The target was a bacterial Mur ligase family protein.

Target sequence: SENAKYFVFESDEYERHFMPYHPEYSIITNIDFDHPDYFTSLEDVFNAFNDYAKQITKGLFVYGEDAELRKITANAPIYYYGFDAEGNDFVARDLRRSTTGSTFTVHFRGQELGQFHIPTFGRHNTMNATAVIGLLYTAGFDLNLV

Starting binder sequence: MERVRFEYEVNGRRVRADVFPYRAILIVDLYLDPDDDSNPITVVFPVGNFDREKVLYVFNIRIIVSKKDGRRVIEAYPLN

Predicted complex (target, then binder):
Amino acid sequence: SENAKYFVFESDEYERHFMPYHPEYSIITNIDFDHPDYFTSLEDVFNAFNDYAKQITKGLFVYGEDAELRKITANAPIYYYGFDAEGNDFVARDLRRSTTGSTFTVHFRGQELGQFHIPTFGRHNTMNATAVIGLLYTAGFDLNLV
Amino acid sequence: MERVRFEYEVNGRRVRADVFPYRAILIVDLYLDPDDDSNPITVVFPVGNFDREKVLYVFNIRIIVSKKDGRRVIEAYPLN
């Protein structure tokens, strides 16, 4: 059967101007480099993240188990997320595989927020979902929207 | 800055996603009301200068970032 697709093209020239864009809450995800040339792009990624972080007005959620990401500064409060109970504000626990995806719990500074299901697998996807849950909780959104 | 916008469903709720690059990062804005441009939920991914394909999952979307003929190509597929 036919599947719906959305096809996105970027020009081969990256636009450097910054539009008037000031989101209240945002998530910065893990830097995932596993090839020898990642050092040549690490500085570009960090600088882009750090420049972007200055635009956030109410809350920034940063992966807390990456020493480089811990160097990010922002005008708004920074909340850390990850798997380690020490040093993170939002913590994923009890990650388990199911037939349709993954289940896990999310805790805010020791308080369980709930059990969640995502239709994907792996620690990276759980980590990203934990950040989204933390954002929704902090911003006062309904966690059932996850 | 160019962006790609599409509407899709998450758990029966109609939402809108805007996907666009900024330097070495990719910005994904989710609007819980497609007709309300205020206060998106935003997730930012590193995409760097790597030539290899990178697959990202967020907001029930599969995003594929690749490079073809020196151009960054971004594809988004809702997982509905």

All structures and effects on binding described here were computed predictions, not measurements.

## Mutant 1: V4F

V4F left predicted affinity essentially unchanged. In the binder's first strand, Val4 had packed against target Val8, whereas phenylalanine only grazed target Lys5, Tyr6 and Phe7. The larger ring apparently found no pocket to fill.

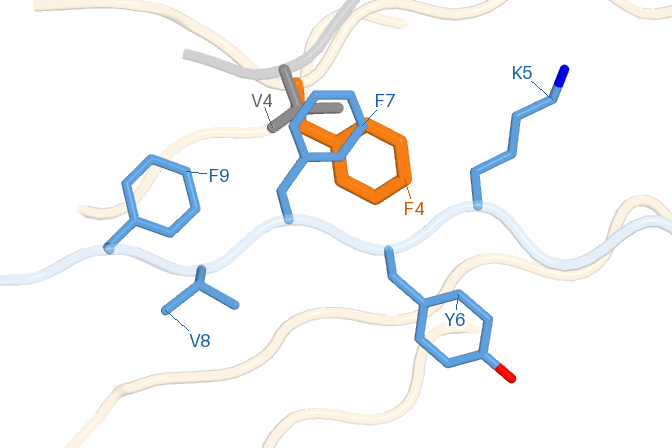
V4F near target Lys5 to Phe9, with the old side chain gray, the new one orange and target residues blue. The close-ups each come from a single predicted structure, whose polar contacts are dashed; only those that persist from model to model count as bonds in the text.

## Mutant 2: G48M/Y77Q

The predicted effect of G48M/Y77Q was neutral. Binder loop residue Gly48 had hardly reached the target, while methionine packed against target Leu42 and Val45. Binder position 77 exchanged packing on target Lys5 for contact with Ala4 and a hydrogen bond to Tyr6. Losses elsewhere may have offset these gains, and neither replacement was kept.

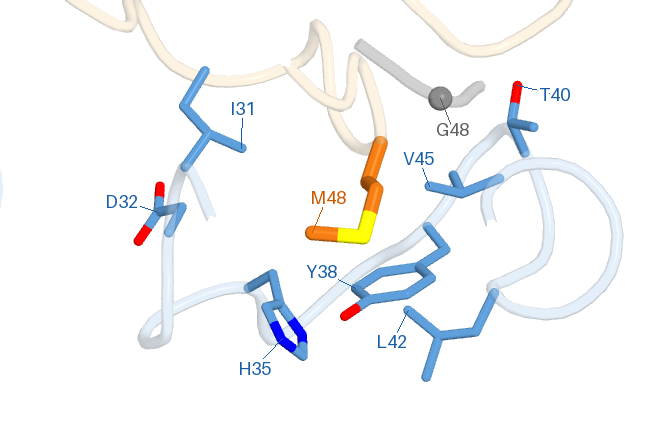
G48M with target residues including Leu42 and Val45.

## Mutant 3: Y22D/R23Y

Predicted affinity decreased sharply with Y22D/R23Y, and the binder could no longer be placed reliably. Its Tyr22 and Arg23 had packed against target Phe18 and Ala48, respectively, and both had bonded to target Asp51. Removing a ring and a positive charge while adding a carboxylate near that aspartate was probably unfavorable.

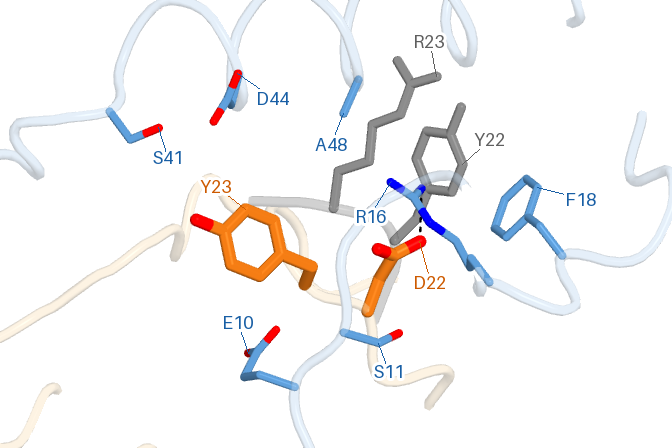
Y22D/R23Y with target residues including Phe18, Asp44 and Ala48.

## Mutant 4: Y22F/T42S

Y22F/T42S was predicted to bind more tightly and became the working design. Binder Phe22 gave up the hydrogen bond to target Asp51 but packed against both Phe18 and Ala48. In the binder's fourth strand, Ser42 extended the backbone pairing with target Ile27 to Tyr25 and formed hydrogen bonds to target Tyr21 and Tyr52. The smaller serine may have fitted better between these tyrosines, although neither replacement was tested alone.

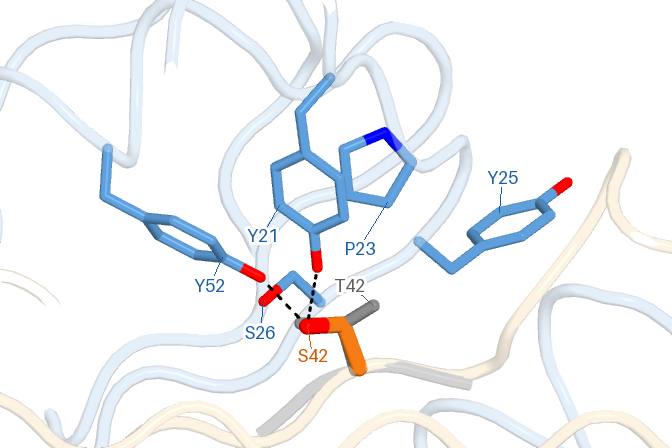
T42S with target Tyr21, Pro23, Tyr25, Ser26 and Tyr52.

## Mutant 5: S42V/R72I

S42V/R72I was predicted to destabilize the complex substantially. Binder Val42, lacking a hydroxyl, lost the hydrogen bonds to target Tyr21 and Tyr52, along with the backbone pairing to Tyr25. In the binder's seventh strand, Ile72 retained the backbone bond to target Phe9 and added packing on Ser11. The contacts pointed toward position 42 without isolating it.

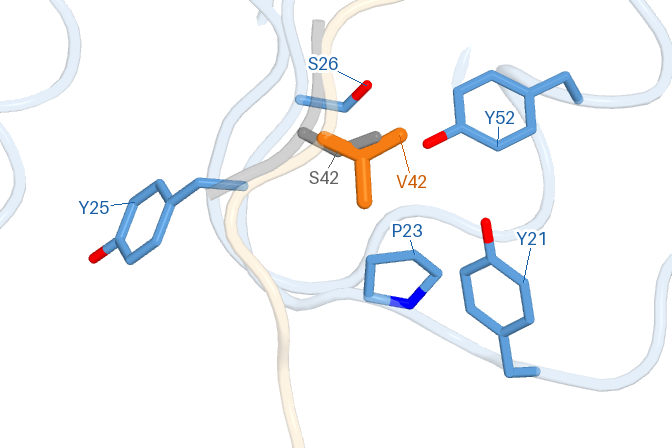
S42V with target residues including Tyr21, Tyr25 and Tyr52.

## Mutant 6: V4L

With V4L, predicted affinity stayed about level. Leucine preserved the packing of binder Val4 on target Phe7 and also reached Tyr6. That extra contact appeared to matter little, and the working design was retained.

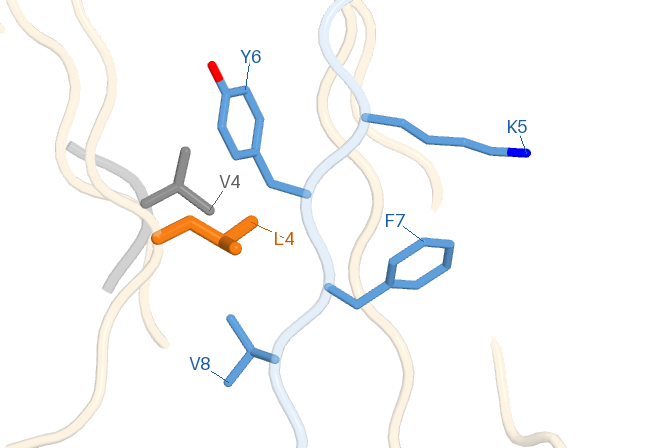
V4L beside target Lys5 to Val8.

## Mutant 7: R23Q/N49Y

Predicted affinity was lower for R23Q/N49Y. Binder Arg23 had formed salt bridges with target Glu15 and Asp51, whereas neutral glutamine only brushed Glu15 and Ala48. Binder loop position 49, previously without a stable contact, gained packing on target Phe39. The lost charge pairing plausibly outweighed that gain.

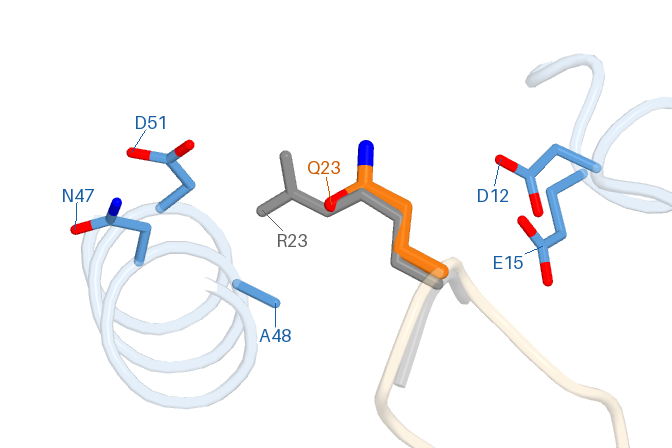
R23Q with target residues including Glu15, Ala48 and Asp51.

## Mutant 8: V44Y/Y77N

V44Y/Y77N had a strongly negative predicted effect. Like the valine before it, binder Tyr44 paired with the backbone of target Ile27 and Thr29 and packed against Phe49 and Tyr52, but another hydrogen bond to Thr29 disappeared. Binder Asn77 added a hydrogen bond to the backbone of target Ala4. Several binder contacts with target Tyr21 were lost, suggesting that the bulky ring may have shifted the interface.

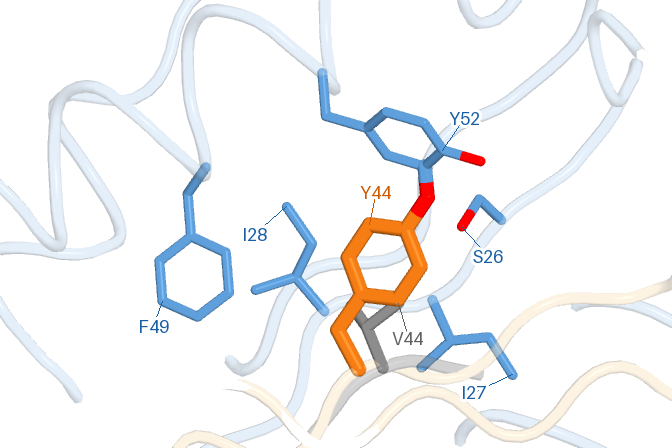
V44Y with target residues including Ile27, Phe49 and Tyr52.

## Mutant 9: V4L/L56F

Predicted affinity increased with V4L/L56F, which became the working design. Binder Leu4 packed against target Lys5 as well as Phe7, while position 56, in the binder's fifth strand, made no consistent target contact before or after. Because V4L alone had been neutral, the gain probably required L56F, by itself or in combination. The contacts did not reveal why.

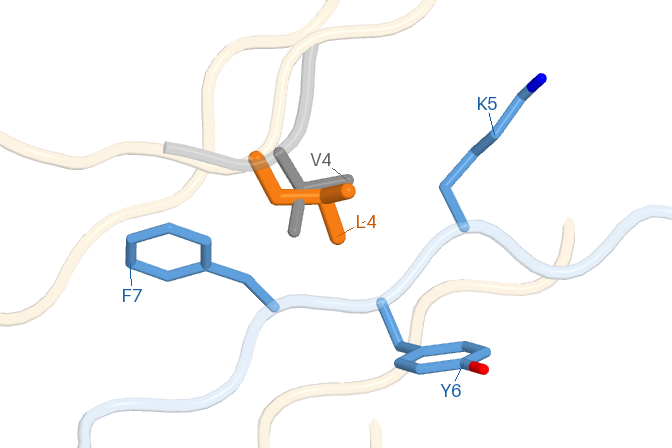
V4L beside target Lys5, Tyr6 and Phe7.

## Mutant 10: V44I/F45Y

V44I/F45Y was predicted to bind far more weakly. Binder Ile44 kept the valine's backbone bonds and its packing on target Phe49 and Tyr52, and binder Tyr45 still rested on target Thr29. These contacts left the decline unexplained, though this stretch of the fourth strand may have had little room for added atoms.

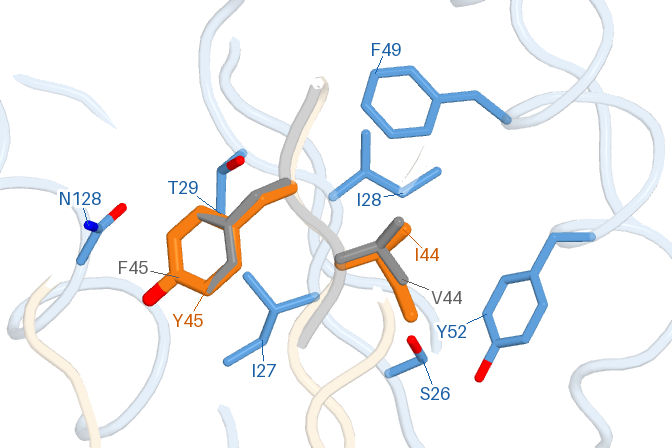
V44I/F45Y with target residues including Thr29, Phe49 and Tyr52.

## Mutant 11: G48E

On its own, G48E greatly decreased predicted affinity. Unlike the glycine, binder Glu48 packed against target Ser41, and it brought a negative charge close to target Asp44. Since methionine had been tolerated here in an earlier mutant, repulsion was a likelier cause than size.

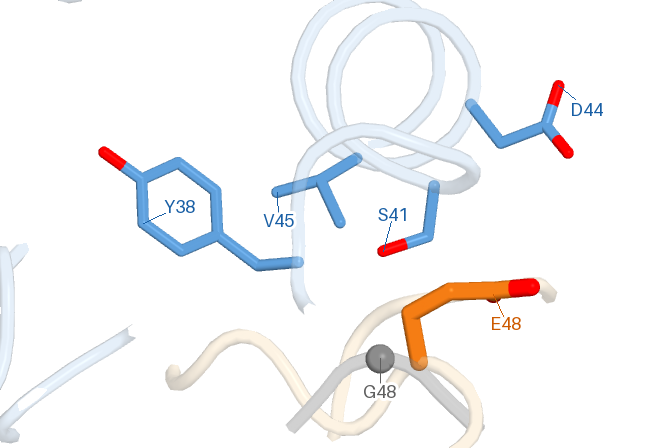
G48E with target Tyr38, Ser41, Asp44 and Val45.

## Mutant 12: M1K/P46T

The predicted effect of M1K/P46T was negative and large. Binder Met1 had only skimmed target Glu15, and lysine made no lasting contact. Binder Pro46 had packed against target Val45 and Phe49, with a backbone hydrogen bond to Tyr38, whereas threonine contacted Ile31 and Asp32 instead. Losing the proline's rigid fit against the target helix was the more plausible cause.

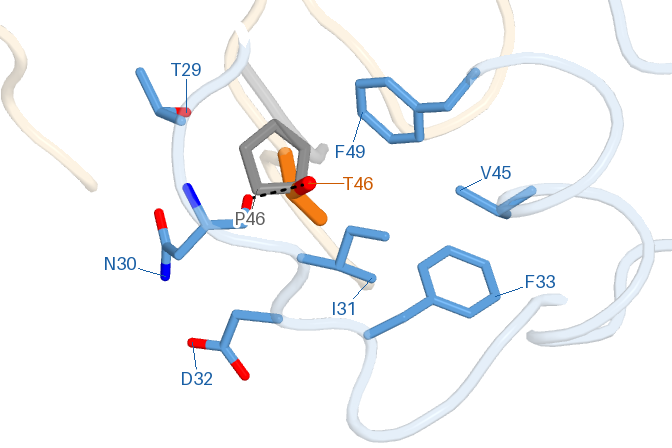
P46T with target residues including Ile31, Asp32, Val45 and Phe49.

## Mutant 13: F50W

F50W was predicted to stabilize the complex and was carried forward as the working design. Neither ring at this binder loop position touched the target consistently, so the effect was presumably indirect. Elsewhere, binder Arg23 gained a backbone hydrogen bond and Arg72 a salt bridge to target Glu15, and binder Val44 packed against target Ile28. Contacts with target Phe141 and Leu145 were lost.

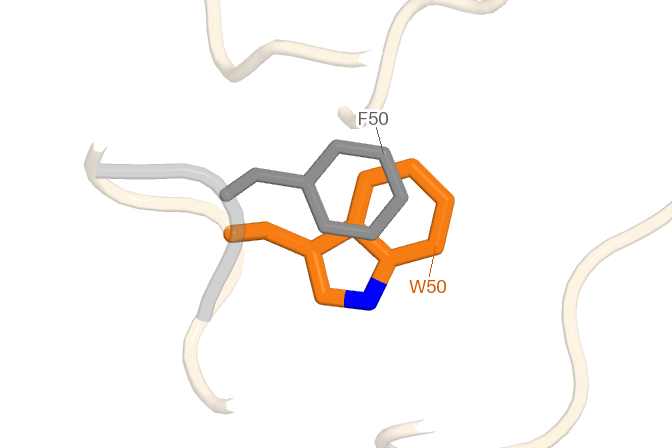
F50W, with no target residue close enough to be drawn.

## Mutant 14: F45K/R72I

Predicted affinity was much lower with F45K/R72I. Binder Lys45 still packed against target Thr29. Binder Ile72 kept the backbone pairing with target Phe9 and touched Tyr14, but lost the arginine's salt bridge to Glu15 and hydrogen bond to the Ser11 backbone. Either those losses or the exchange of a hydrophobic ring for a charge at position 45 could have been responsible.

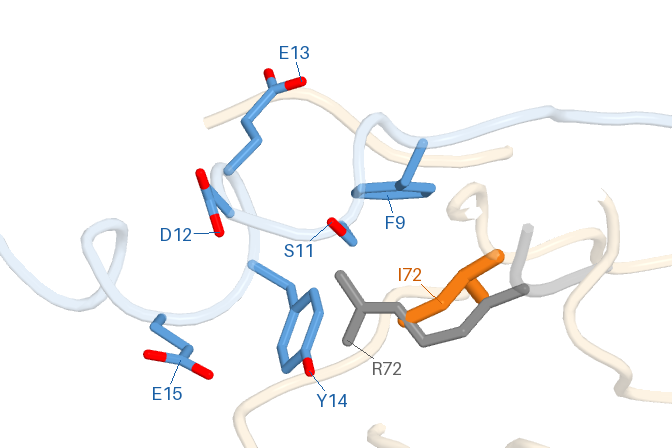
R72I with target residues including Phe9, Ser11, Tyr14 and Glu15.

## Mutant 15: P46Y/R72N

P46Y/R72N was predicted to destabilize the complex severely. Binder Tyr46 retained packing on target Ile31, Val45 and Phe49 but lost Asn30. Binder Asn72, shorter than arginine and uncharged, stayed paired with target Phe9 but no longer bonded to Ser11 or Glu15. Both replacements may have contributed, the tyrosine perhaps by lacking proline's compact, constrained shape.

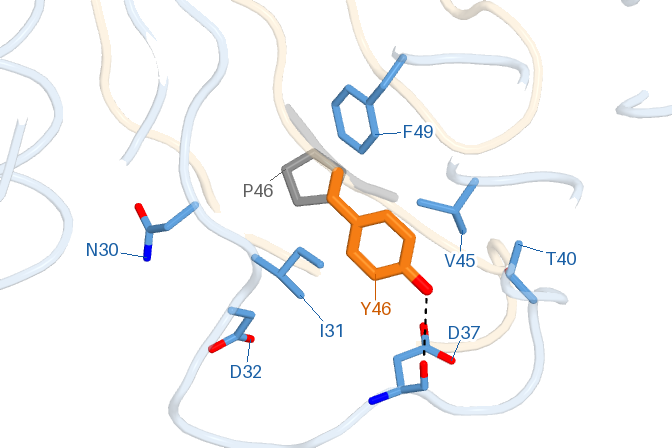
P46Y with target residues including Asn30, Ile31, Val45 and Phe49.

## Mutant 16: D51E

D51E made no appreciable difference to predicted affinity and was not kept. This binder loop position retained its charge and had no persistent target contact with either side chain. Packing on target Phe141 and Leu145 returned elsewhere, without evident benefit.

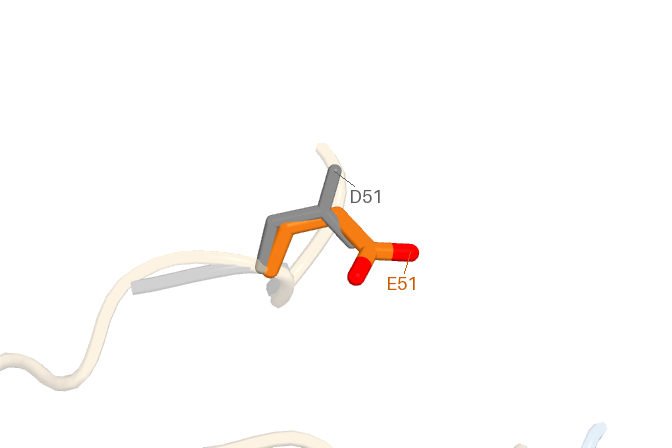
D51E, with no target residue near enough to be shown.

## Mutant 17: D29V/R72Y

D29V/R72Y was predicted to bind more weakly. In the binder's third strand, Val29 still packed against target Tyr21 but could not form the aspartate's hydrogen bond to it. Binder Tyr72 lay across target Phe9, Glu10, Ser11 and Tyr14, giving up the arginine's bonds to Ser11 and Glu15. The added packing apparently did not compensate for the lost polar interactions.

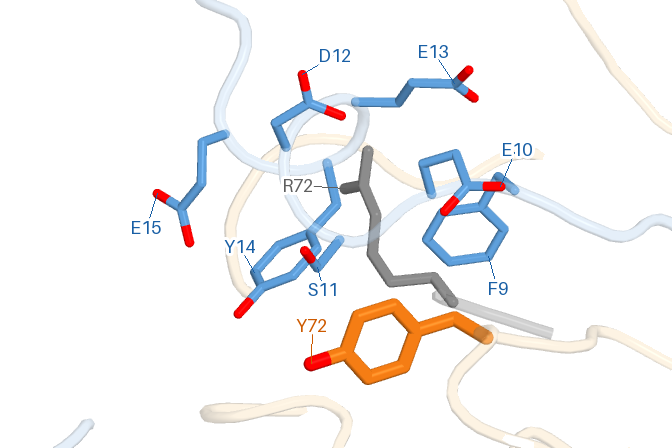
R72Y beside target Phe9 to Glu15.

## Final design and target preferences

The best design was mutant 13, which carried V4L/Y22F/T42S/F50W/L56F. It was predicted to bind much more tightly than the starting binder, and its interface was modelled with confidence.

Final binder sequence: MERLRFEYEVNGRRVRADVFPFRAILIVDLYLDPDDDSNPISVVFPVGNWDREKVFYVFNIRIIVSKKDGRRVIEAYPLN

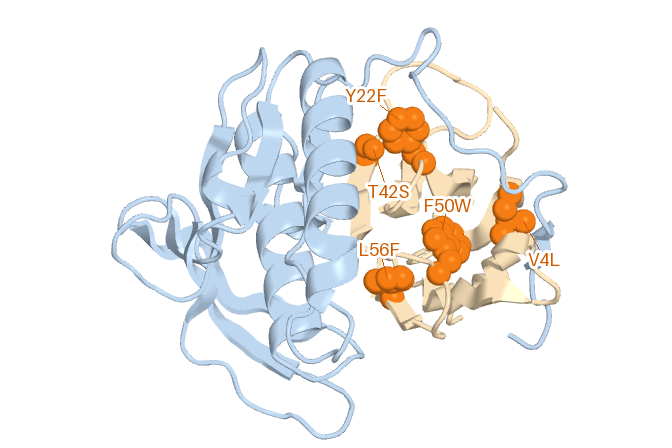
The final complex, with the target pale blue, the binder pale orange and side chains that differ from the start as orange spheres.

The predictions favored a binder that paired with two stretches of target backbone: Tyr25 to Thr29 through binder Ser42 and Val44, and Lys5 to Phe9 through binder Arg72, Ile74 and Ala76. At binder position 42, they favored a small hydroxyl side chain between target Tyr21 and Tyr52. Hydrophobic binder residues Phe22, Ile25, Val44 and Pro46 covered the target helix from Val45 to Tyr52, with Phe45 resting on target Thr29. Arginines at binder positions 23 and 72 complemented target Asp51 and Glu15, and binder Asp29 hydrogen-bonded to target Tyr21. Larger aromatic residues at binder positions 50 and 56 were also favored, apparently indirectly, while position 4 accepted several hydrophobic side chains.

The clearest thing to avoid, according to the predictions, was a negative charge at binder position 48, beside target Asp44. Removing either arginine, losing the hydroxyl at position 42 or altering the Val44-Phe45-Pro46 segment was also disfavored, although that evidence came entirely from paired replacements.